Researcher: The target is TRAF-interacting protein with FHA domain-containing protein B, from Eutheria.

Target sequence: MEKPLTVLRVSLYHPTLGPSAFANVPPRLQHDTSPLLLGRGQDAHLQLQLPRLSRRHLSLEPYLEKGSALLAFCLKALSRKGCVWVNGLTLRYLEQVPLSTVNRVSFSGIQMLVRVEEGTSLEAFVCYFHVSPSPLIYRPEAEETDEWEGISQGQPPPGSG

Starting minibinder: QDPFFPVFLRHMREVLQALEAGNIREAIRLFRLARRTFGDNHPEFRRIFREFRRLFREFRRSQ

Predicted starting complex, target first:
Amino acid sequence: MEKPLTVLRVSLYHPTLGPSAFANVPPRLQHDTSPLLLGRGQDAHLQLQLPRLSRRHLSLEPYLEKGSALLAFCLKALSRKGCVWVNGLTLRYLEQVPLSTVNRVSFSGIQMLVRVEEGTSLEAFVCYFHVSPSPLIYRPEAEETDEWEGISQGQPPPGSG
Amino acid sequence: QDPFFPVFLRHMREVLQALEAGNIREAIRLFRLARRTFGDNHPEFRRIFREFRRLFREFRRSQ
């Protein structure tokens, strides 16, 4: 009996470059359980045509949590040139964070929304990519005073350290 | 050994720094972000979350 694959539904948006930033993005990509590499380089599984993007910028990596029979996913930052934002956390080079059901990711001006639909197969997962016509990351504090905008991205307050 | 522990600890230091600066609103926001991100399934994360909940209670009493 075939086991259903975990599905990653990935939406992509770039506010100034628009859809042309994603010309090389396929509509569907099935991948084994090795890291899925995103970047500008030819060895990236998802190749993004952005000059400020590192050749190997980040990876989406399946793993098994202790006591789980289902694939979970993490995001690992691979670029030295800038931070990767995940759900309000800033990742430095080689740092990684677990993903939840819905994840808002930002890097090099790209907004990416990753939705995880659990499957039972441990041998592969599938990504469906969609280029969004509108922004994916909404800042709820836009309805509040924004004194923390530069700090609320997971950075410590100035002078705290 | 946990691959998320380094980023978890750095983030929890930011929570502590916000609390020590008296910025309780920001400290609570950052703490909730950590709980959503890292969850309670790992014993060491769960233990640290418990200690921070105690710190928040103590801070509120001292107000």

Modeller: Nothing here is measured in a lab; structures and effects alike are computed predictions.

Researcher: What does p.Phe4Tyr + p.Glu26Leu do to the binder?

Modeller: It ranks lower than the starting sequence, which remains the parent. In binder helix 1, Phe4 nestles against target Tyr63, Cys74, Gln96, Val97 and Pro98. Tyrosine trades packing against Tyr63 for a hydrogen bond, and the binder shifts. Position 26 has no stable contact either way, so a poorly accommodated hydroxyl is the likelier cause.

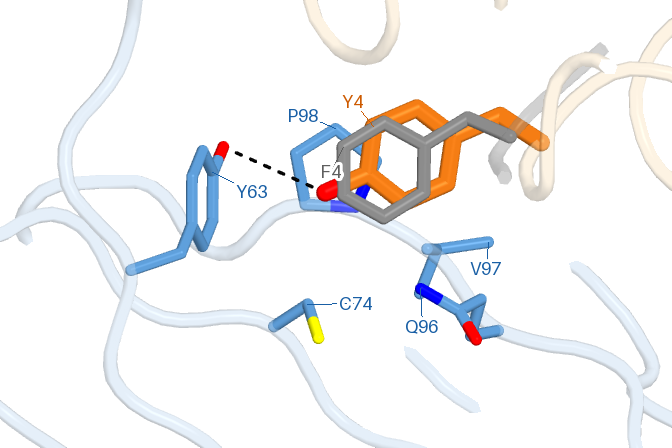
Binder p.Phe4Tyr, old side chain gray and new orange, with target Tyr63, Cys74, Gln96, Val97 and Pro98 in blue. These views use one predicted model apiece and draw its polar contacts as dashes; the text follows the consensus of the predictions, so the two can differ.

Researcher: How about p.Arg10Asn + p.Arg29Thr?

Modeller: Predicted affinity is far lower. Binder Arg10, in helix 1, forms a salt bridge with target Glu95, hydrogen-bonds to the Thr90 backbone and lies against Arg92 despite their like charges. Asparagine lacks its reach and charge, while binder Arg29 has no lasting contact to lose. The variant cannot be placed reliably, so this explanation is an inference.

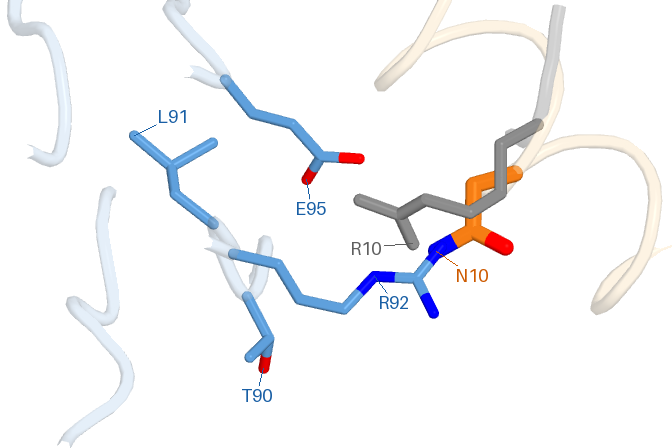
Binder p.Arg10Asn with target Thr90, Leu91, Arg92 and Glu95.

Researcher: And p.Arg25Phe + p.Phe38Ile, both in helix 2?

Modeller: This design scores far below the parent sequence. Binder Arg25 only grazes target Glu144, whereas Phe38 covers a hydrophobic patch on the target's strands: Leu89, Val97 and Pro98. Smaller, branched isoleucine may cover it poorly, though there is no dependable complex to inspect.

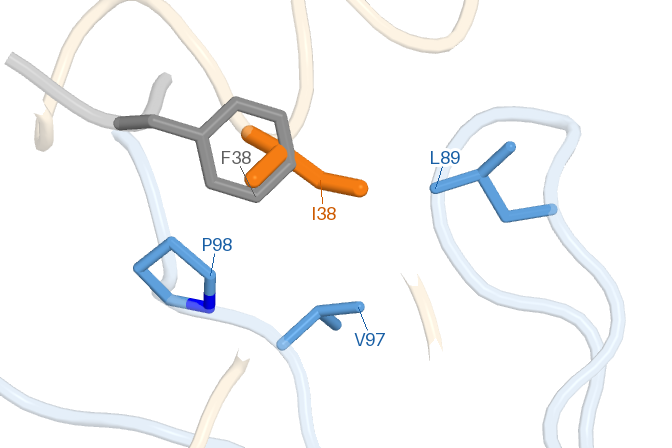
Binder p.Phe38Ile with target Leu89, Val97 and Pro98.

Researcher: What happens with p.Arg10Ser + p.Leu33His?

Modeller: The predicted effect is strongly negative, and the binder's placement becomes uncertain. Serine cannot reproduce the salt bridge to target Glu95. Histidine brings a polar ring where binder Leu33, in helix 2, rests on target Gly88 and Leu89. Either replacement could be responsible.

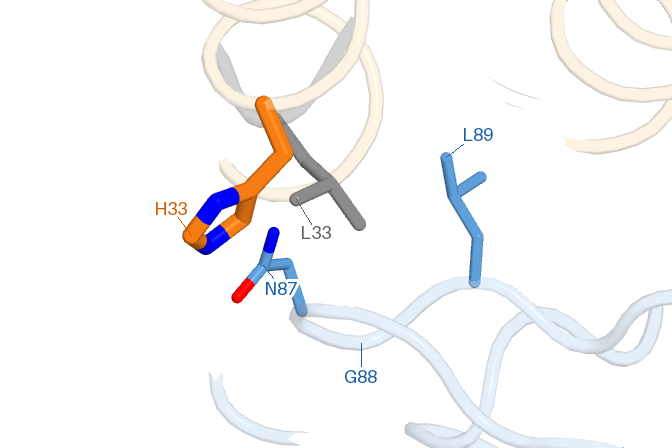
Binder p.Leu33His, overlaid on the parent's pose, with target Asn87, Gly88 and Leu89.

Researcher: How does p.Arg10His + p.Glu14Thr fare?

Modeller: It ranks far lower, with no trustworthy binding arrangement. Binder Glu14 has no persistent partner in the parent, which points toward position 10. Histidine is shorter than arginine and mostly uncharged, so it probably cannot hold target Thr90 and Glu95 together.

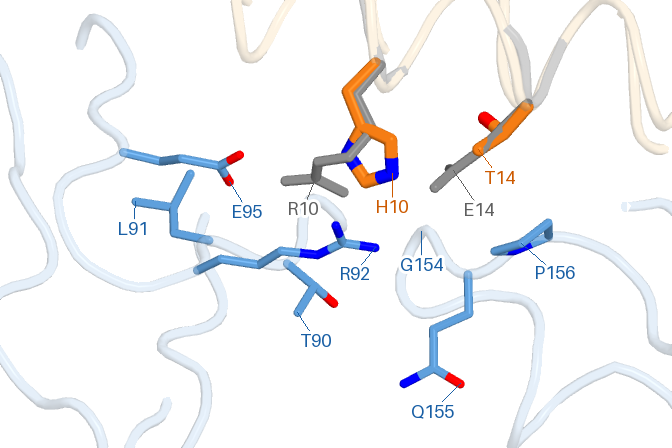
Binder p.Arg10His + p.Glu14Thr, overlaid on the parent's pose, with target residues including Thr90, Arg92, Glu95 and Gln155.

Researcher: What about p.Asn23Gln + p.Arg29Lys?

Modeller: The pair is predicted to be neutral, and the parent sequence stays. The binder shifts, but neither its loop position 23 nor helix position 29 steadily touches the target before or after. Both replacements also conserve side-chain chemistry.

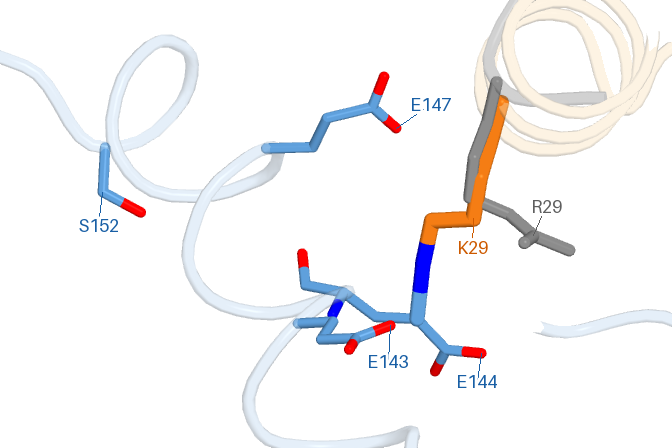
Binder p.Arg29Lys with target Glu143, Glu144, Glu147 and Ser152.

Researcher: And p.Glu26Val + p.Phe38Val?

Modeller: Predicted affinity is much lower, and the new contacts cannot be assigned with confidence. Binder Glu26 has no regular partner, so I suspect that valine is too small to replace the Phe38 ring against target Leu89, Val97 and Pro98.

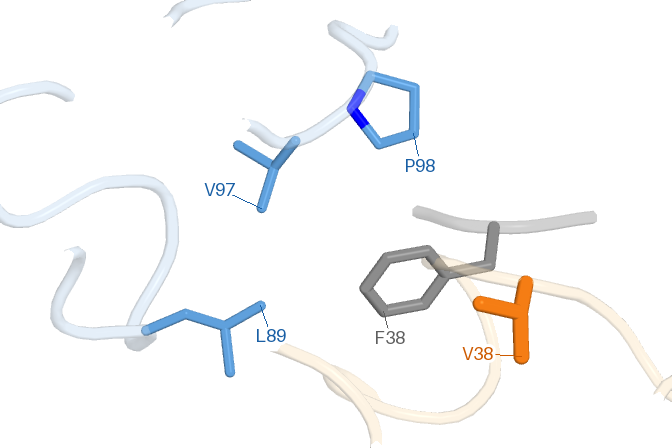
Binder p.Phe38Val with target Leu89, Val97 and Pro98.

Researcher: What comes of p.Phe4Trp + p.Arg10Thr?

Modeller: This is predicted to be strongly deleterious. Tryptophan may crowd the site around target Tyr63 and Cys74, while threonine gives up the charge that pairs with target Glu95. With two interface residues changed and no reliable pose, their effects cannot be separated.

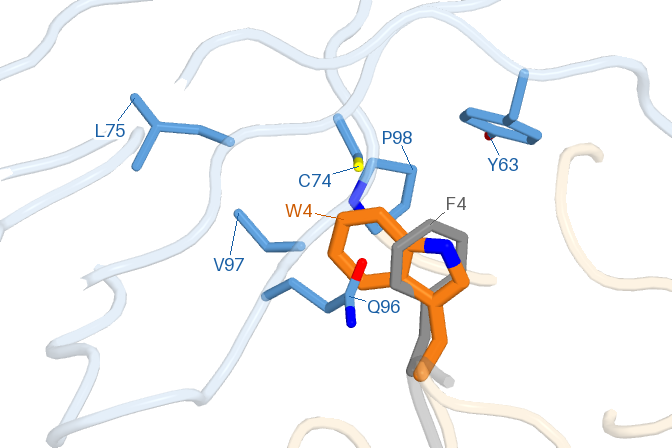
Binder p.Phe4Trp, overlaid on the parent's pose, with target residues including Tyr63, Cys74, Val97 and Pro98.

Researcher: How does p.Glu14Tyr + p.Leu33Val compare?

Modeller: It ranks about level and is not kept. In a shifted pose, binder Tyr14 gains a hydrogen bond to target Arg92, and Val33 retains leucine's packing against target Gly88 and Leu89. A smaller nonpolar residue seems tolerable at 33, and an extra hydrogen bond does not guarantee a higher rank.

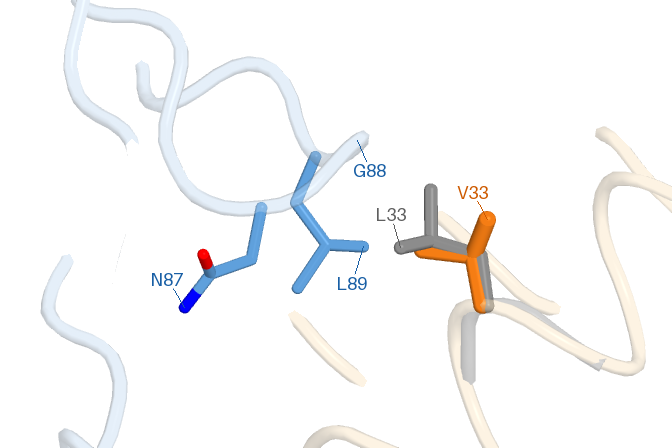
Binder p.Leu33Val, the parent overlaid on the new pose, with target Asn87, Gly88 and Leu89.

Researcher: What about p.Pro3Glu + p.Arg10Ser?

Modeller: It scores far below the parent sequence. The binder adopts a different pose: Glu3 loses proline's contact with target Gln96, and Ser10 keeps none of arginine's contacts with target Thr90, Arg92 and Glu95. Losing Arg10 is again a plausible cause, although the proline may matter too.

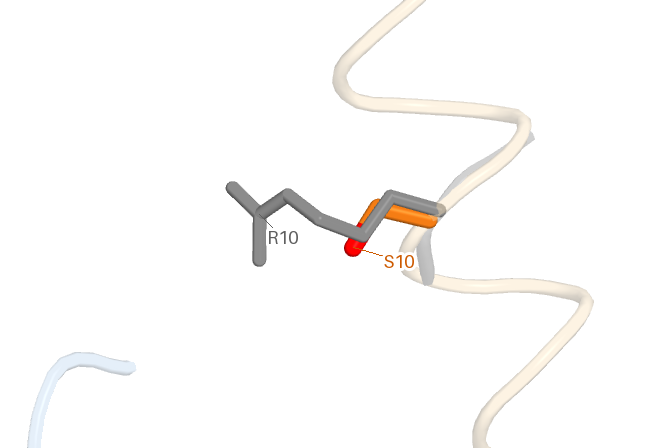
Binder p.Arg10Ser, the parent overlaid on the new pose, with no target residue near enough to draw.

Researcher: And p.Val7Thr + p.Asn41Arg?

Modeller: This design ranks higher and becomes the parent sequence. In helix 1, Thr7 keeps valine's contact with target Glu95, and adds packing and a backbone hydrogen bond with Gln96. Threonine is about valine's size but offers a hydroxyl, which may suit this strand. In a binder loop, Asn41 only brushes target Glu65, whereas the longer, positive Arg41 forms a salt bridge. As the pose shifts, binder Arg10 also presses against Glu95, and His11 hydrogen-bonds to the target's Thr90 backbone. Either replacement could drive the gain.

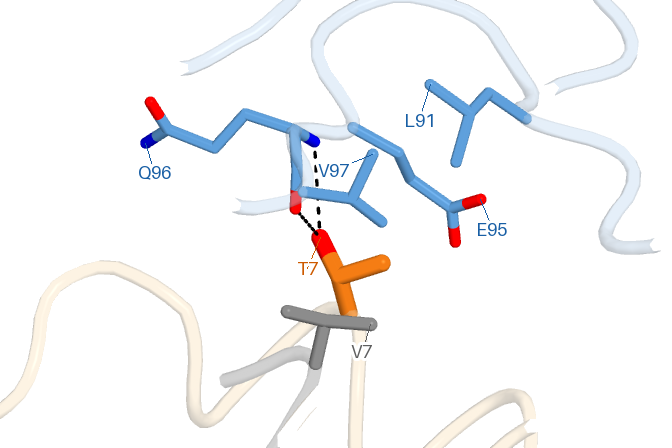
Binder p.Val7Thr with target Leu91, Glu95, Gln96 and Val97.

Researcher: What does p.Ile28Ser + p.Arg41Met do to that parent?

Modeller: The predicted effect is neutral, so neither is retained. Met41 loses the bridge to target Glu65, while binder position 28, previously without a stable partner, hydrogen-bonds to target Ser152 in a shifted pose. Either the bridge contributes little or the new bond offsets its loss.

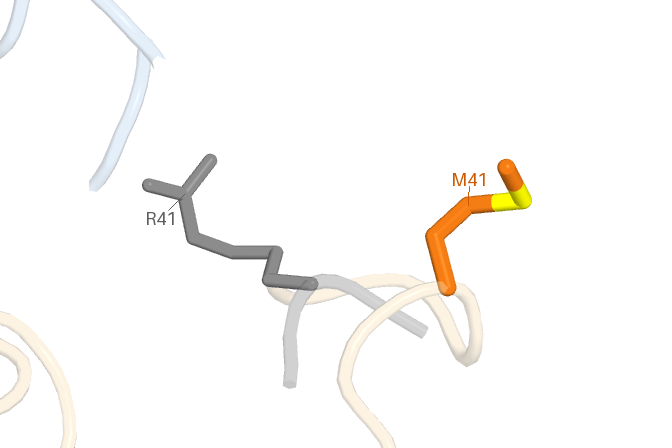
Binder p.Arg41Met, the parent overlaid on the new pose, with no target residue within drawing range.

Researcher: How about p.Leu33Ala + p.Phe56Ile?

Modeller: Predicted affinity is higher, and both replacements join the parent sequence. Ala33 still sits against target Gly88 and Leu89, and the binder shifts, with its Arg29 now hydrogen-bonding to the Gly88 backbone. In helix 3, Ile56 meets target Trp148, whereas Phe56 has no consistent contact. Alanine may let helix 2 settle closer, and isoleucine may add useful hydrophobic packing, but neither is tested alone.

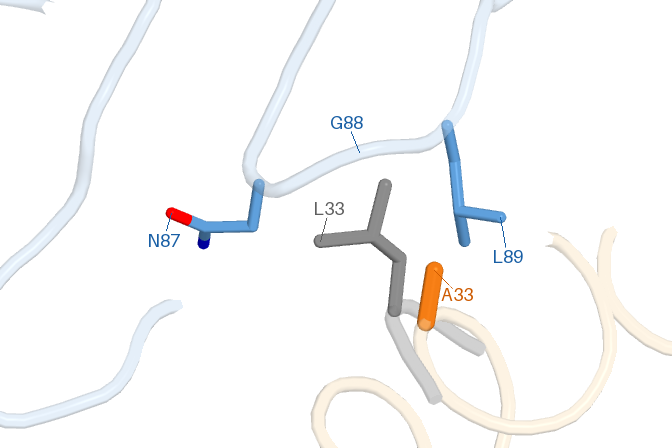
Binder p.Leu33Ala with target Asn87, Gly88 and Leu89.

Researcher: What happens with p.Phe4Leu + p.Arg10Lys?

Modeller: The design ranks far lower. Leu4 keeps target Gln96, Val97 and Pro98 but loses Tyr63 and Cys74. Lys10 preserves the bonds to target Thr90 and Glu95 but no longer lies against Arg92. Binder His11 loses its hydrogen bond to Thr90, and gains elsewhere, including a bridge from binder Arg57 to target Glu147, do not compensate. Shape seems to matter here beyond hydrophobicity and charge.

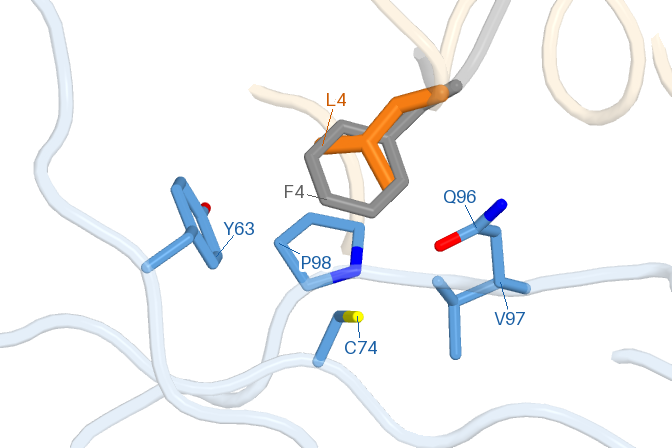
Binder p.Phe4Leu with target Tyr63, Cys74, Gln96, Val97 and Pro98.

Researcher: And p.Arg25Asn + p.Arg32Leu?

Modeller: It scores about the same, leaving the parent sequence unchanged. Binder Arg32 hydrogen-bonds to the target's Thr145 backbone and touches Asp146 and Trp148. Leucine loses that bond but lies against Glu144 and Trp148, so this target loop may accept either chemistry. Binder position 25 has no steady partner in either design.

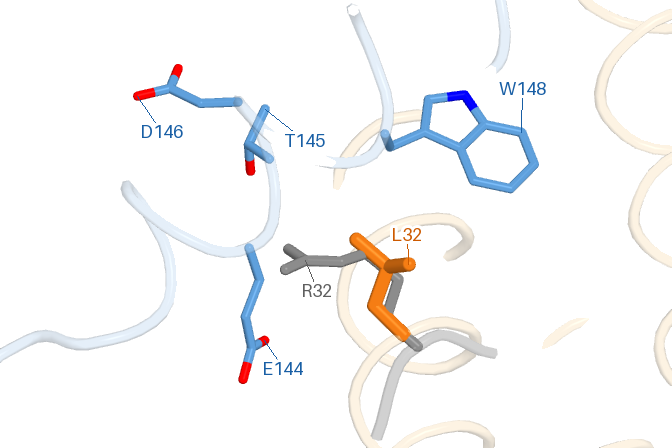
Binder p.Arg32Leu with target Glu144, Thr145, Asp146 and Trp148.

Researcher: What about p.Arg25Asn + p.Ile28Leu?

Modeller: Predicted affinity is essentially unchanged, and the pair is not kept. Position 25 again makes no lasting contact. Binder Ile28 touches target Trp148 in the current parent and Leu28 does not, suggesting that this contact is dispensable.

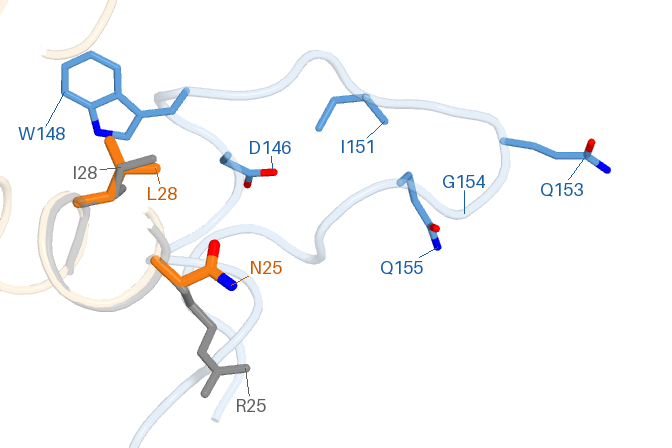
Binder p.Arg25Asn + p.Ile28Leu with target residues including Asp146, Trp148 and Ile151.

Researcher: How does p.Phe38Ile + p.Arg60Met fare?

Modeller: Its predicted effect is negative. Ile38 keeps target Leu89 and Val97 but loses Pro98. In helix 3, Met60 touches target Trp148 and Ile151 but lacks arginine's hydrogen bond to the Trp148 backbone. New bonds from binder Thr37 and Arg41 to the backbones of target Asn87 and Leu99, respectively, do not make up the difference. This fits the earlier Phe38 replacements, though position 60 may contribute.

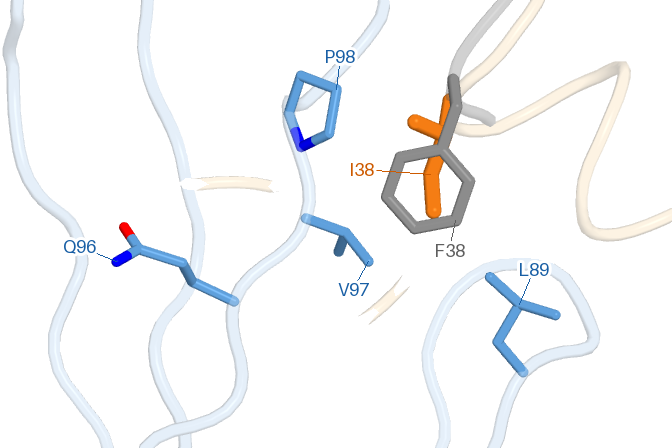
Binder p.Phe38Ile with target Leu89, Gln96, Val97 and Pro98.

Researcher: And p.Ile28Met + p.Ala33Gly?

Modeller: It scores below the parent sequence. Met28 preserves the contact with target Trp148, but Gly33 gives up alanine's packing and only skims target Asn87 and Leu89. Binder Arg29 loses its bond to target Gly88, although binder Arg36 gains one to the Asn87 backbone. Glycine probably leaves a gap and may loosen the helix.

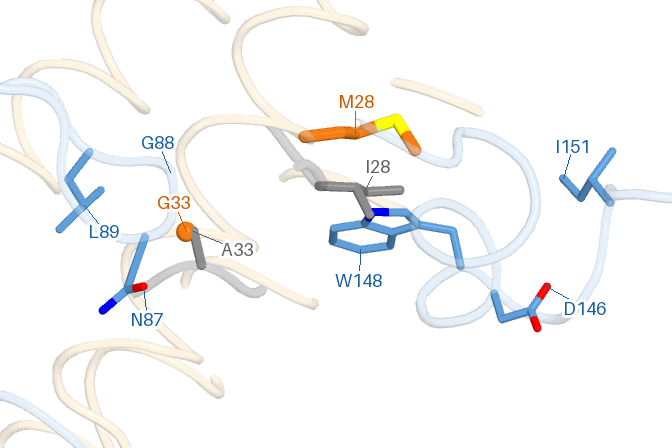
Binder p.Ile28Met + p.Ala33Gly with target residues including Asn87, Gly88, Leu89 and Trp148.

Researcher: Which design ranks highest overall?

Modeller: The one carrying p.Val7Thr + p.Leu33Ala + p.Asn41Arg + p.Phe56Ile. It scores far above the start, and its interface is predicted with confidence.

Its sequence is: QDPFFPTFLRHMREVLQALEAGNIREAIRLFRAARRTFGDRHPEFRRIFREFRRLIREFRRSQ

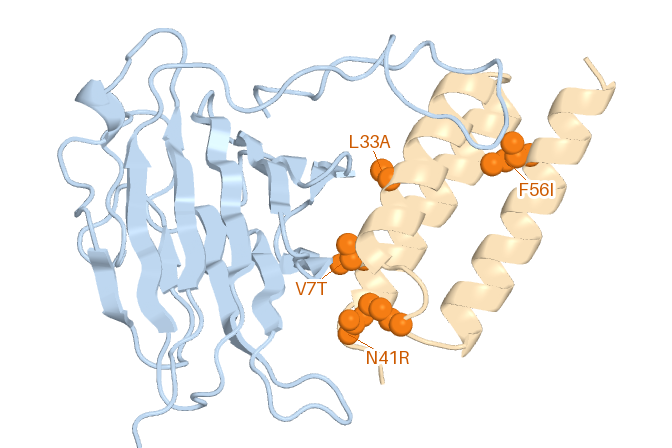
The whole final complex, target pale blue and binder pale orange, with side chains that differ from the start as orange spheres.

Researcher: What does this target want from a binder?

Modeller: Against the target's strands, the predictions favor phenylalanine at binder positions 4 and 38, together covering Tyr63, Cys74, Leu89, Val97 and Pro98, and arginine at 10, reaching Thr90 and Glu95. Every design replacing one of these three ranks lower, though always with a second replacement present.

They also favor hydrogen bonds to the target backbone, from binder Thr7, His11 and Arg29, and a small nonpolar residue such as alanine at 33. Binder Ile56 against target Trp148 and Arg41 beside target Glu65 accompany the gains, without proof of their separate value. Binder Arg35 and Arg53 complement target Glu147 but are untested, while binder positions 28 and 32 appear tolerant.

The predictions argue against shortening or neutralizing Arg10, changing the ring at 4, putting a smaller branched residue at 38, or trimming position 33 all the way to glycine.